# An antibody Fv against a DUF4177 domain-containing protein

The surface this antibody covers is built around a beta strand and the short, glycine-rich loop that follows it, with neighboring strands and helices supplying a rim of charged and aromatic side chains. It belongs to a DUF4177 domain-containing protein from Prevotellaceae, and the sequence used may be just one domain. All structures and binding outcomes here come from a prediction model, and none is measured in the laboratory.

Target sequence: MWGIYYKVNGKGQYKNYMDGTYTEMKKASDELIARATAKGFKMIRRAQGTGGVNLTYSDGKTRVEIVYVENERDREWLAFFDKCQAEREAKAA

Starting antibody: VH: EVQLVESGGGLVQPGGSLRLSCAASGFTFSSYDMHWVRQAPGKGLEWVSAISSSGSYTYYADSVKGRFTISRDNSKNTLYLQMNSLRAEDTAVYYCARLGYDDENYYGGLDVWGQGTLVTVSS VL: DIQMTQSPSSLSASVGDRVTITCQASQDTIAGLNWYQQKPGKAPKLLIYDTSNLHTGVPSRFSGSGSGTDFTFTISSLQPEDIATYYCQQNVGSRYTFGQGTKVEIK

A model of the two together, with the target as the first chain:
């Protein structure tokens, strides 16, 4: 079971976009990325942990993180990616 | 210097058990996901198991699921692999490896490897 | 699970030759691909991560590219010290799979 979650500008909690099989997730991911690309977003980062992937897109003003988690037990990855983003922001300050 | 050192390999009979250890030094062990990868003599690399940096999540190849248990002790900077119900096909050099991480990101590659420990399963 | 198929299984080339190794994934993937070098009796060494990024200290003659299911690893000018077996590796979800390896030798 795969889940896609997203967060805008690092604010609030990740929102669930879908849950499904790998094939269903990949189709949903392609559609989501196509919409983001059509709005001028480009991938600026891909993070690949043991149980999760975070694709970060930006148009220069708005940042969208798209997180892919295989298995509900791996939702700890959402908190981990938040920690990684906080560390990046702290270093940039 | 960043270093991983495996130990605990040896000769064991089929159905036997062995516990491998991997001692980590030179980096903040508790910040890194860790992996076991094995290589049978004359064969390619085969991923075996992984554990998240906190130890909360574990992952196994189908070939070892139910027989092997990965664990870690972050206070001792040590990774473990408990191998039970060993079979001839488990004969391999076992490597521990660290998933690459900088301050910002896991980048998905195993960036530090130990030198390996040999496990031989033979009657 | 996603299977990784490397081609060729082995190759022999002269010093200075351009060497190309391919990896094909059994399914399209959201993750990048990693490439490792392993010399006899040694542990593998990470060369390329996330498809095309050189790991620290890796010479610029090594490169990677690709997307979807098709990935390529290139040595632009083969050197004597590049004799090794090369592996691609995919890490999608809870499965980490390696290609079967490509042995590179000097003629």
């Amino acid at each position: 079971m795969w889940g896609i979650y997203y967060k805008v500008n690092g604010k609030g909690q990740y929102k669930n976009y879908m849950d499904g099989t790998y094939t269903e997730m990949k189709k949903a991911s392609d559609e989501l990325i196509a919409r983001a690309t059509a709005k001028g977003f480009k991938m600026i980062r891909r993070a690949q942990g043991t149980g999760g992937v975070n694709l970060t897109y930006s148009d220069g003003k708005t940042r969208v993180e798209i997180v892919y988690v295989e298995n509900e037990r791996d939702r700890e990855w959402l908190a981990f990616f938040d920690k990684c983003q906080a560390e990046r922001e702290a270093k940039a300050a | 210097e960043v270093q991983l050192v495996e130990s605990g390999g040896g000769l064991v009979q089929p159905g036997g058990s062995l516990r491998l250890s991997c001692a980590a030094s030179g980096f903040t062990f508790s910040s890194y996901d860790m992996h076991w990868v094995r290589q049978a003599p004359g064969k390619g690399l085969e991923w075996v198991s992984a554990i998240s940096s906190s130890g909360s999540y574990t992952y196994y190849a189908d070939s070892v699921k139910g027989r092997f248990t990965i664990s870690r002790d972050n206070s001792k900077n040590t990774l473990y692999l408990q191998m039970n119900s060993l079979r001839a096909e488990d004969t391999a050099v076992y490597y521990c490896a660290r998933l690459g991480y900088d301050d910002e990101n896991y980048y998905g590659g195993l960036d530090v490897w130990g030198q390996g420990t040999l496990v031989t399963v033979s009657s | 699970d996603i299977q990784m198929t490397q081609s060729p299984s082995s190759l022999s080339a002269s010093v200075g030759d351009r060497v190309t190794i391919t990896c094909q994934a059994s399914q399209d993937t959201i993750a990048g691909l990693n490439w490792y070098q392993q010399k006899p009796g040694k542990a593998p060494k990470l060369l390329i991560y996330d498809t095309s990024n050189l790991h620290t200290g890796v010479p610029s003659r090594f490169s990677g590219s690709g997307s979807g299911t098709d990935f390529t690893f290139t040595i632009s000018s083969l050197q004597p010290e590049d004799i090794a077996t090369y592996y691609c590796q995919q890490n999608v979800g809870s499965r980490y799979t390696f290609g079967q390896g490509t042995k590179v030798e000097i003629k």

Numbering runs sequentially along each chain, without a standard antibody scheme. Antibody residues carry the prefix VH or VL, and all others belong to the target. Each design is made from the reference, the best design so far, and compared with it. Mutations carry forward only when their design becomes the reference.

## The central strand and the rim

VL Gly32, in CDR-L1, hydrogen bonds through its backbone to Gln48 on the central strand. What does VL G32L do?

Prediction: A loss, and the model can no longer place the antibody with confidence. Glycine may allow a close approach that leucine obstructs.

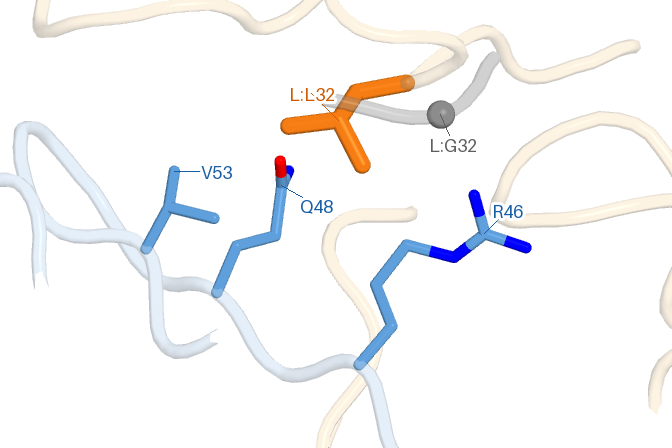
VL G32L beside Arg46, Gln48 and Val53, with the old side chain in gray, the new one in orange and target residues in blue. Each close-up shows one of several predicted models, with close polar atoms joined by dashes; the discussion ignores those that don't recur across predictions.

VH Asp33, in CDR-H1, hydrogen bonds to Thr50, while VL Ala31, in CDR-L1, grazes Arg46 and Gln48. How does a design with VH D33F and VL A31Y fare?

Prediction: Essentially no change. VH Phe33 rests against Thr50 and Trp77. VL Tyr31 meets Gln48 and Val53 and hydrogen bonds with Arg46 and the Gly49 backbone. Hydrogen bonds from VH Tyr59 to Trp77 and VH Tyr106 to Gln48 disappear, so gains and losses may cancel.

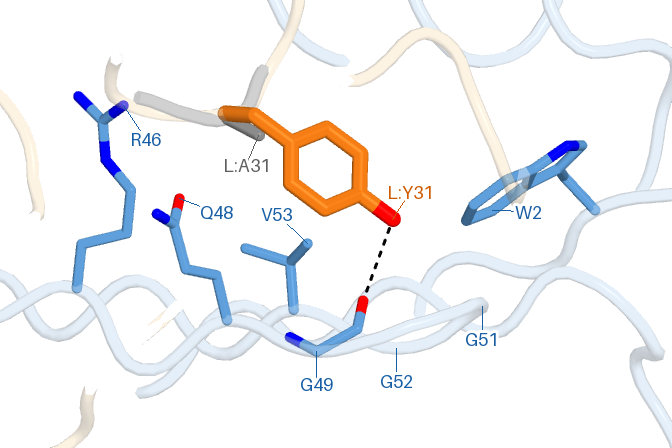
VL A31Y with Arg46, Gln48, Gly49 and Val53.

VH Ser56, in CDR-H2, lies at the edge of Glu76, and the backbone of VH Glu104, in CDR-H3, hydrogen bonds to Arg88. What follows from VH S56H with VH E104R?

Prediction: The effect is neutral. VH His56 only brushes Glu76, and VH Arg104 hardly reaches Arg45 and Arg88. Even a charge reversal passes here, suggesting that these side chains are peripheral.

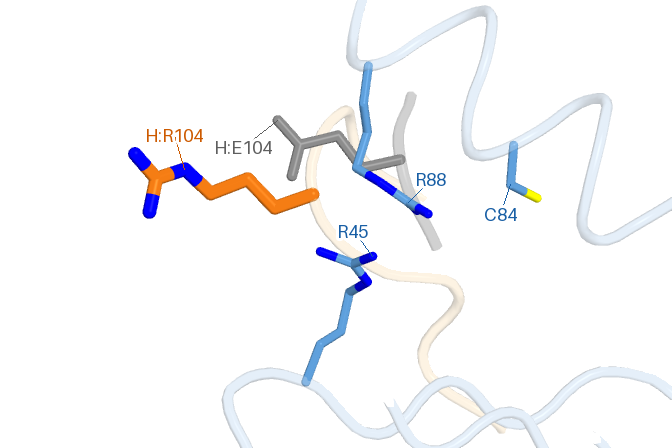
VH E104R near Arg45, Cys84 and Arg88.

VH Tyr57, in CDR-H2, lies against Arg73 and Glu76, while VL Gly93, in CDR-L3, skims Trp2, Thr50, Gly51 and Glu70. What happens with VH Y57K and VL G93N?

Prediction: A gain, and this design becomes the reference. VH Lys57 forms a salt bridge with Asp74, and VH Ser56 picks up a hydrogen bond to Glu76. VL Asn93 hydrogen bonds to Trp2 and contacts Tyr22. A positive charge suits the acidic patch and an amide suits the tryptophan, but their contributions cannot be separated.

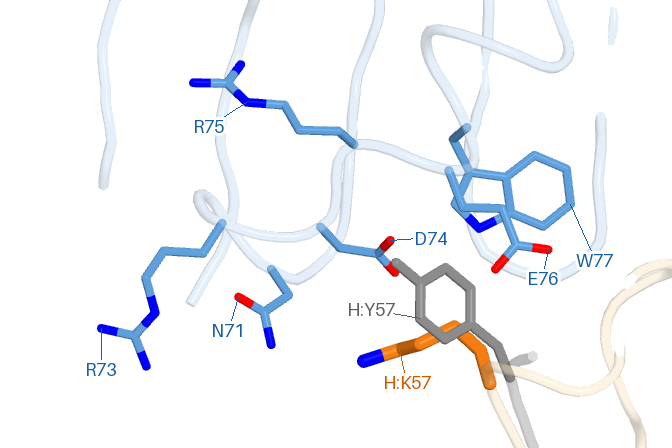
VH Y57K among Arg73, Asp74, Glu76 and Trp77.

## Around the Thr50 loop

VH Tyr59, in CDR-H2, covers Thr50 and Gly51, and VH Tyr106, in CDR-H3, pairs its backbone with that of Gln48. What is the effect of VH Y59T with VH Y106I?

Prediction: A large loss, with no dependable model of the complex. Two broad rings give way to smaller, beta-branched side chains, and either change could be responsible.

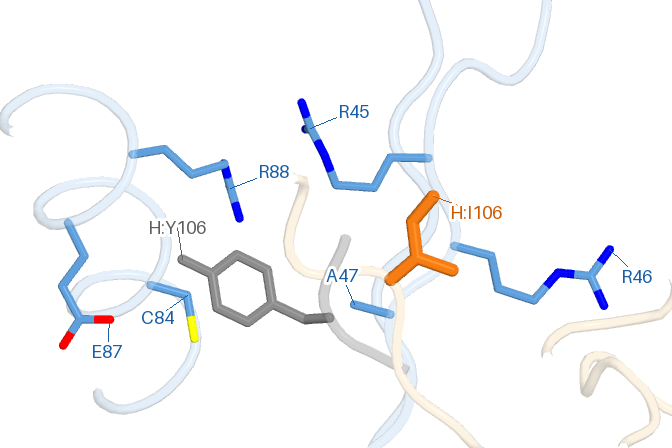
VH Y106I with Arg45, Ala47, Cys84 and Arg88.

VL Tyr96, in CDR-L3, sits against Thr50 and hydrogen bonds to the Gly49 backbone. How does VL Y96W compare?

Prediction: The effect is positive, making this the new reference. VL Trp96 stays against Thr50 and now hydrogen bonds to that residue's backbone, while VH Leu99 also settles onto Thr50. The indole probably covers the loop more fully while still offering a hydrogen bond donor.

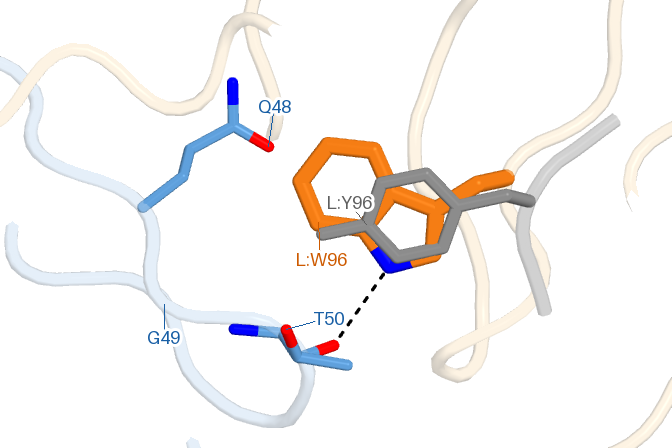
VL Y96W beside Gln48, Gly49 and Thr50.

VH His35, in CDR-H1, hydrogen bonds to Thr50, and in this reference VH Tyr106 leans on Arg45 and Ala47. What comes of VH H35L with VH Y106I?

Prediction: This design is much less likely to bind, by the model. Both new side chains make only faint contact, and VL Trp96 loses its bond to Thr50. A new salt bridge from VH Glu104 to Arg45 does not compensate. Leucine cannot replace histidine's hydrogen bond, though the isoleucine may share the blame.

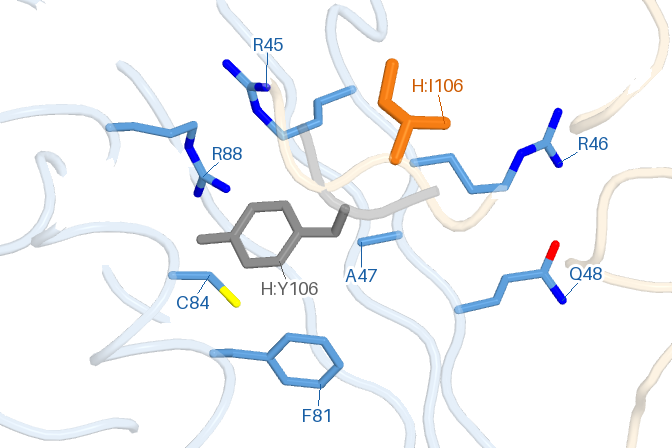
VH Y106I near Arg45, Arg46, Ala47 and Gln48.

VL Ser94, in CDR-L3, makes light contact with Trp2, Thr50, Gly51 and Glu70. What does VL S94I change?

Prediction: The effect is negative. The isoleucine only grazes Thr50 and Gly51, and neighboring VL Asn93 loses its hydrogen bond to Trp2. A branched hydrophobic group probably fits this polar spot poorly and shifts CDR-L3.

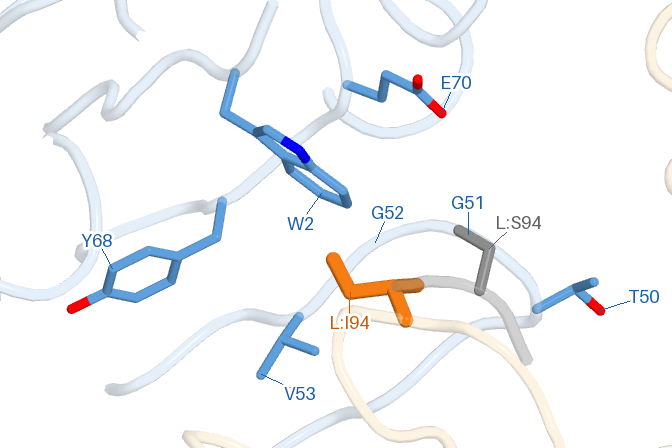
VL S94I with Trp2, Thr50, Gly51 and Glu70.

VH Leu99, at the start of CDR-H3, presses against Gly49 and Thr50. What about VH L99N?

Prediction: A large loss. Asparagine scarcely reaches the loop, and hydrogen bonds from VH His35 to Thr50 and VL Ile30 to Arg46 vanish, although VL Ala31 takes over the latter. Nonpolar coverage of the loop appears to matter here.

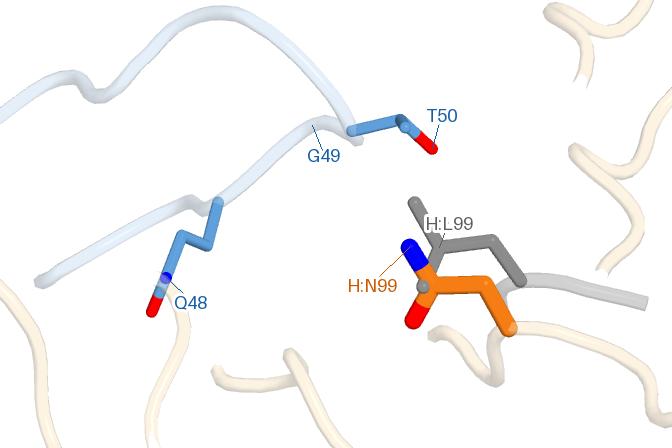
VH L99N beside Gln48, Gly49 and Thr50.

## The basic side chains facing VL

VL Asp28, in CDR-L1, forms a salt bridge with Lys26 on a helix. How does VL D28E fare?

Prediction: About level with the reference. Glutamate keeps the salt bridge, presumably because the flexible lysine accommodates either length of acid.

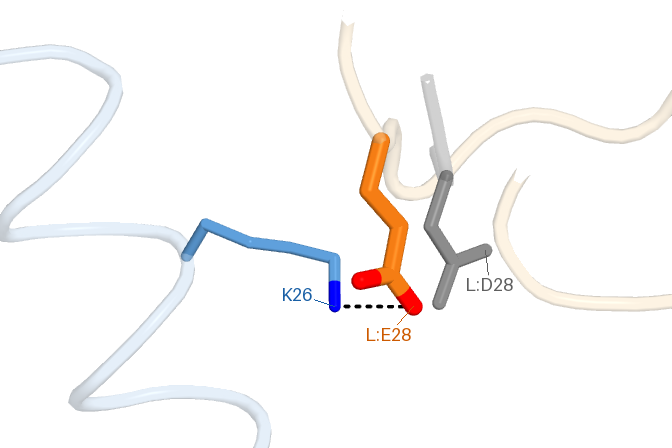
VL D28E with Lys26.

VL Gly32 now lies lightly against Arg46 and Gln48, and VL Asp50, in CDR-L2, forms a salt bridge with Arg46. What do VL G32I and VL D50Y do together?

Prediction: The effect is strongly negative, and the antibody's placement becomes uncertain. Crowding at VL position 32 would agree with the leucine result, but the acid that pairs with Arg46 is also gone.

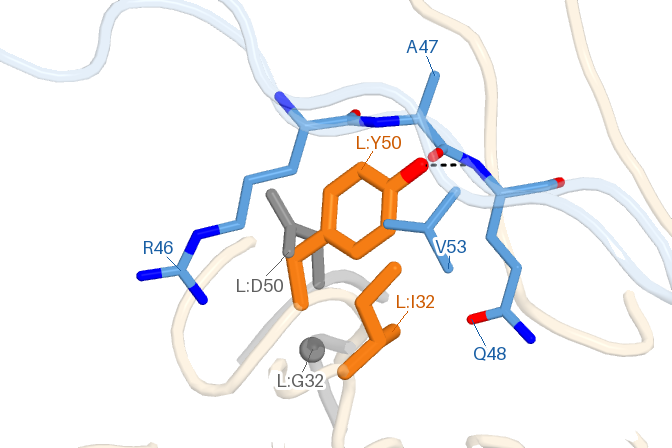
VL D50Y and VL G32I near Arg46, Ala47, Gln48 and Val53.

## Where the CDRs converge on the strand and loop

VH Ala50, in CDR-H2, only just reaches Thr50. What happens with VH A50L?

Prediction: A large loss. Leucine does contact Thr50, but VH Asp33 loses its hydrogen bond to that residue's backbone, VH His35 loses its bond too, and VH Tyr59 no longer rests on the threonine. The extra bulk seems to push Thr50 away from its partners.

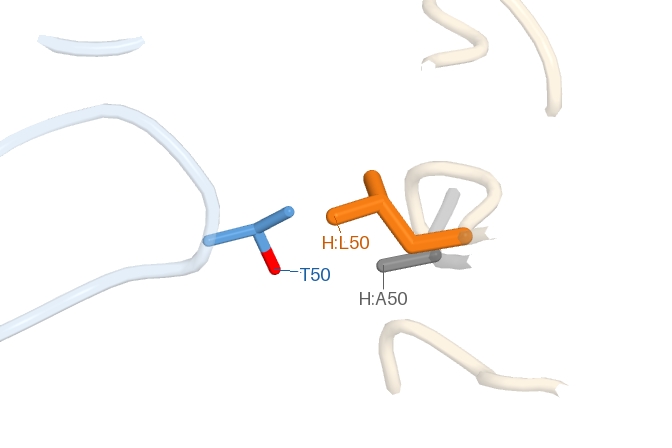
VH A50L beside Thr50.

VH Tyr106 still leans on Arg45 and Ala47. What does VH Y106W bring?

Prediction: The design is less likely to bind, by the model. Tryptophan keeps Ala47 and trades Arg45 for Cys84 and Glu87 on the helix. These contacts do not clearly explain the loss.

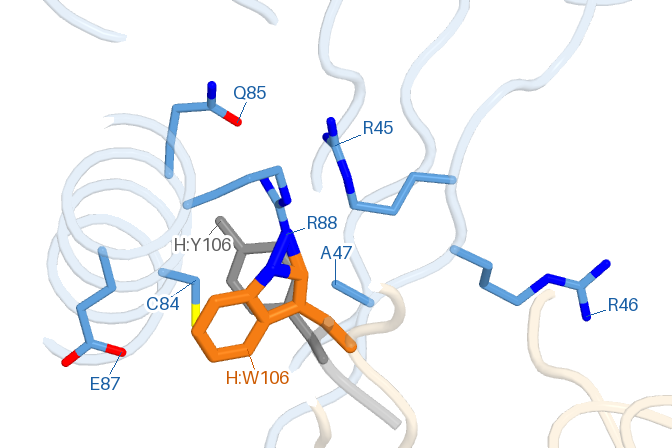
VH Y106W among Arg45, Ala47, Cys84 and Glu87.

VH Gly108, in CDR-H3, brushes Gln48. How does VH G108M compare?

Prediction: A large loss. Methionine adds no real contact. VH Glu104 and VH Asn105 find new partners in Arg45, Cys84 and Glu87, while VH Asp33 loses its bond to the Thr50 backbone. CDR-H3 may depend on glycine's small size or backbone freedom.

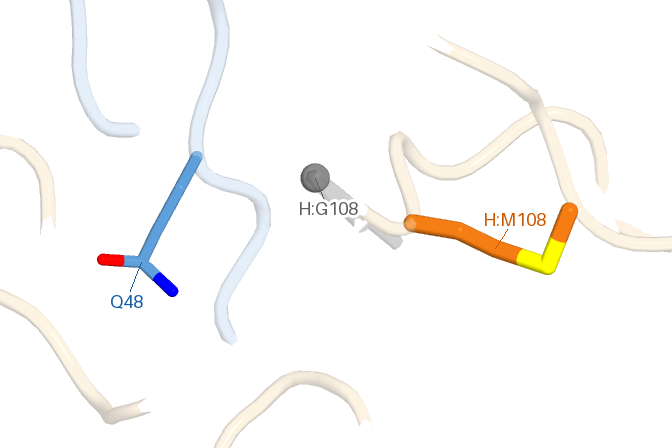
VH G108M with Gln48.

VH Ser56 hydrogen bonds to Glu76, and VL Asn91, in CDR-L3, skims Gln48, Gly49 and Thr50. What follows from VH S56A with VL N91M?

Prediction: No appreciable change. Alanine gives up the hydrogen bond, and methionine extends toward Val53 without firm contact. Both positions seem tolerant, unless the mutations offset each other.

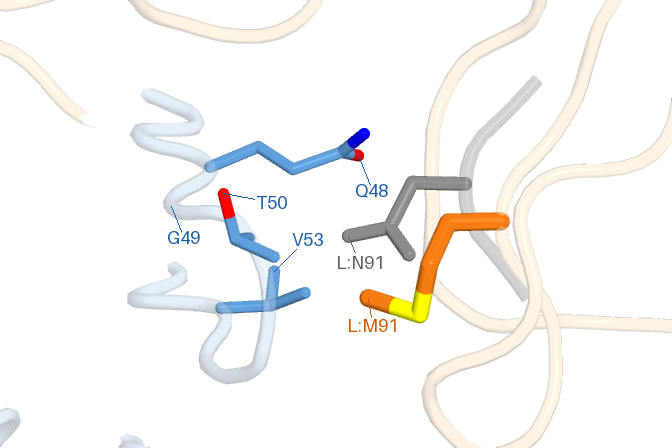
VL N91M near Gln48, Gly49, Thr50 and Val53.

VH Asp33 sits against Thr50, hydrogen bonding to both its side chain and its backbone. What is the effect of VH D33Y?

Prediction: Strongly negative, and the model settles on no reliable arrangement. Losing those bonds may contribute, yet phenylalanine was tolerated here alongside VL A31Y in an earlier reference. That partner mutation, the changed surroundings or tyrosine's hydroxyl could account for the difference.

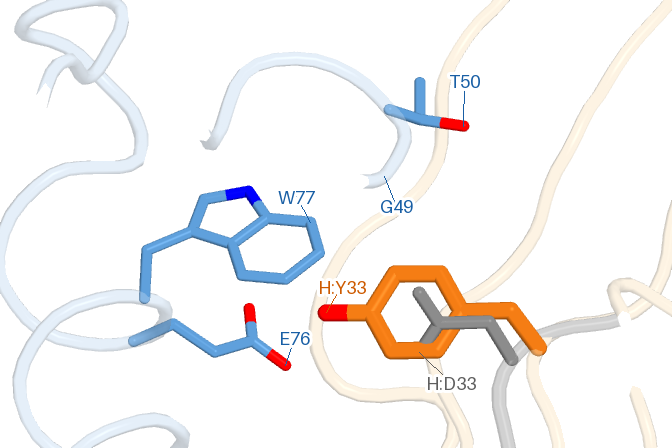
VH D33Y with Gly49, Thr50, Glu76 and Trp77.

VH Leu99 remains against Gly49 and Thr50. What does VH L99F do?

Prediction: A large gain, and this design becomes the reference. Phenylalanine covers the same residues. Further along CDR-H3, VH Asp103 and VH Asn105 gain backbone hydrogen bonds to Lys91 and Arg88, and VH Asn105 meets Arg45. A flat ring probably fits well over the exposed glycine backbone, consistent with the loss for small, polar asparagine.

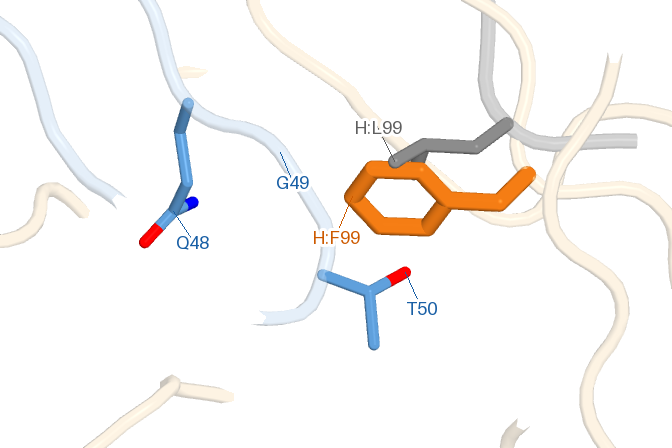
VH L99F beside Gln48, Gly49 and Thr50.

## The Trp2 and Tyr22 corner

VL Thr29, in CDR-L1, grazes Tyr22 and Lys26, while VL Asn93 hydrogen bonds to Trp2 and rests on Tyr22. How do VL T29V and VL N93F fare together?

Prediction: This design is far less likely to bind, by the model. VL Val29 has no consistent contact, and VL Phe93 lies against Trp2 and Tyr22 without the hydrogen bond. VL gains contacts with Tyr22 and Gln48, but VH Phe99 leaves Thr50 and VH Tyr101 leaves Gly49 and Phe80. Either mutation may tilt the antibody away from the loop.

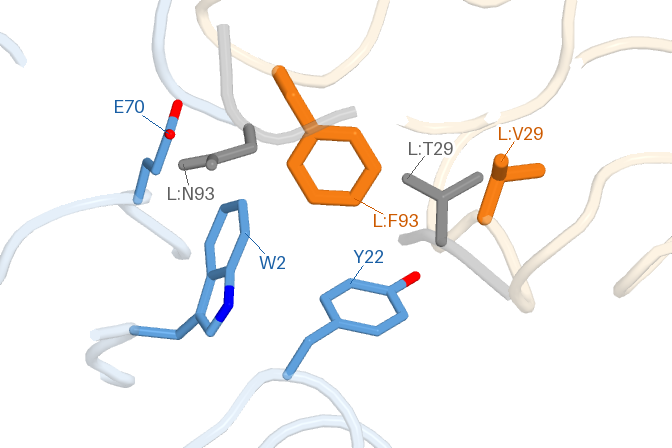
VL N93F and VL T29V near Trp2, Tyr22 and Glu70, with the old binder laid onto the new pose.

## The whole interface

The best design carries VH Y57K, VH L99F, VL G93N and VL Y96W. It shows a large predicted gain over the start, and its interface is modelled with confidence.

Final antibody: VH: EVQLVESGGGLVQPGGSLRLSCAASGFTFSSYDMHWVRQAPGKGLEWVSAISSSGSKTYYADSVKGRFTISRDNSKNTLYLQMNSLRAEDTAVYYCARFGYDDENYYGGLDVWGQGTLVTVSS VL: DIQMTQSPSSLSASVGDRVTITCQASQDTIAGLNWYQQKPGKAPKLLIYDTSNLHTGVPSRFSGSGSGTDFTFTISSLQPEDIATYYCQQNVNSRWTFGQGTKVEIK

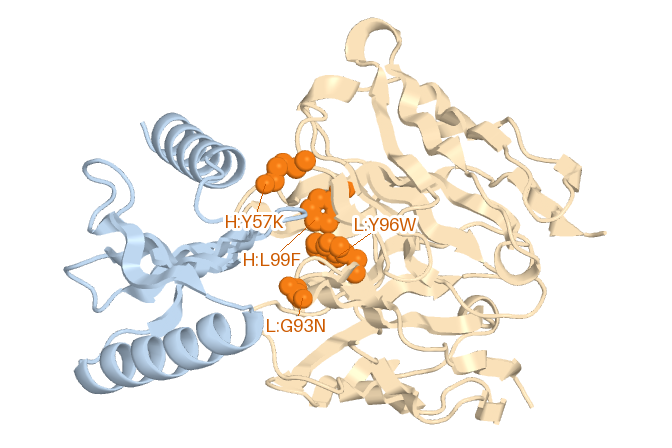
The final complex, with the target in pale blue, the antibody in pale orange and side chains that differ from the start as orange spheres.

Above all, the predictions favor a close fit around Gln48, Gly49 and Thr50. That means aromatic coverage from VH Phe99 and VL Trp96, supported by VH Tyr59, with VH Asp33 and VH His35 hydrogen bonding to Thr50. Tyrosine is preferred at VH position 106, where it pairs with the Gln48 backbone and, in the final model, lies against the helix.

At the rim, the favored design matches charges: VH Lys57 with Asp74, and acids at VL positions 28 and 50 with Lys26 and Arg46. VL Ile30 provides nonpolar contact with Val53 and Tyr68, and small polar side chains at VL positions 93 and 94 serve Trp2 and Glu70. VH positions 56 and 104 and VL position 91 appear more forgiving.

The predictions argue against adding bulk at VL Gly32, VH Ala50 or VH Gly108, against a small polar residue at VH position 99, and against hydrophobic branching at VL Ser94. New contacts elsewhere generally fail to make up for a loosened hold on Thr50.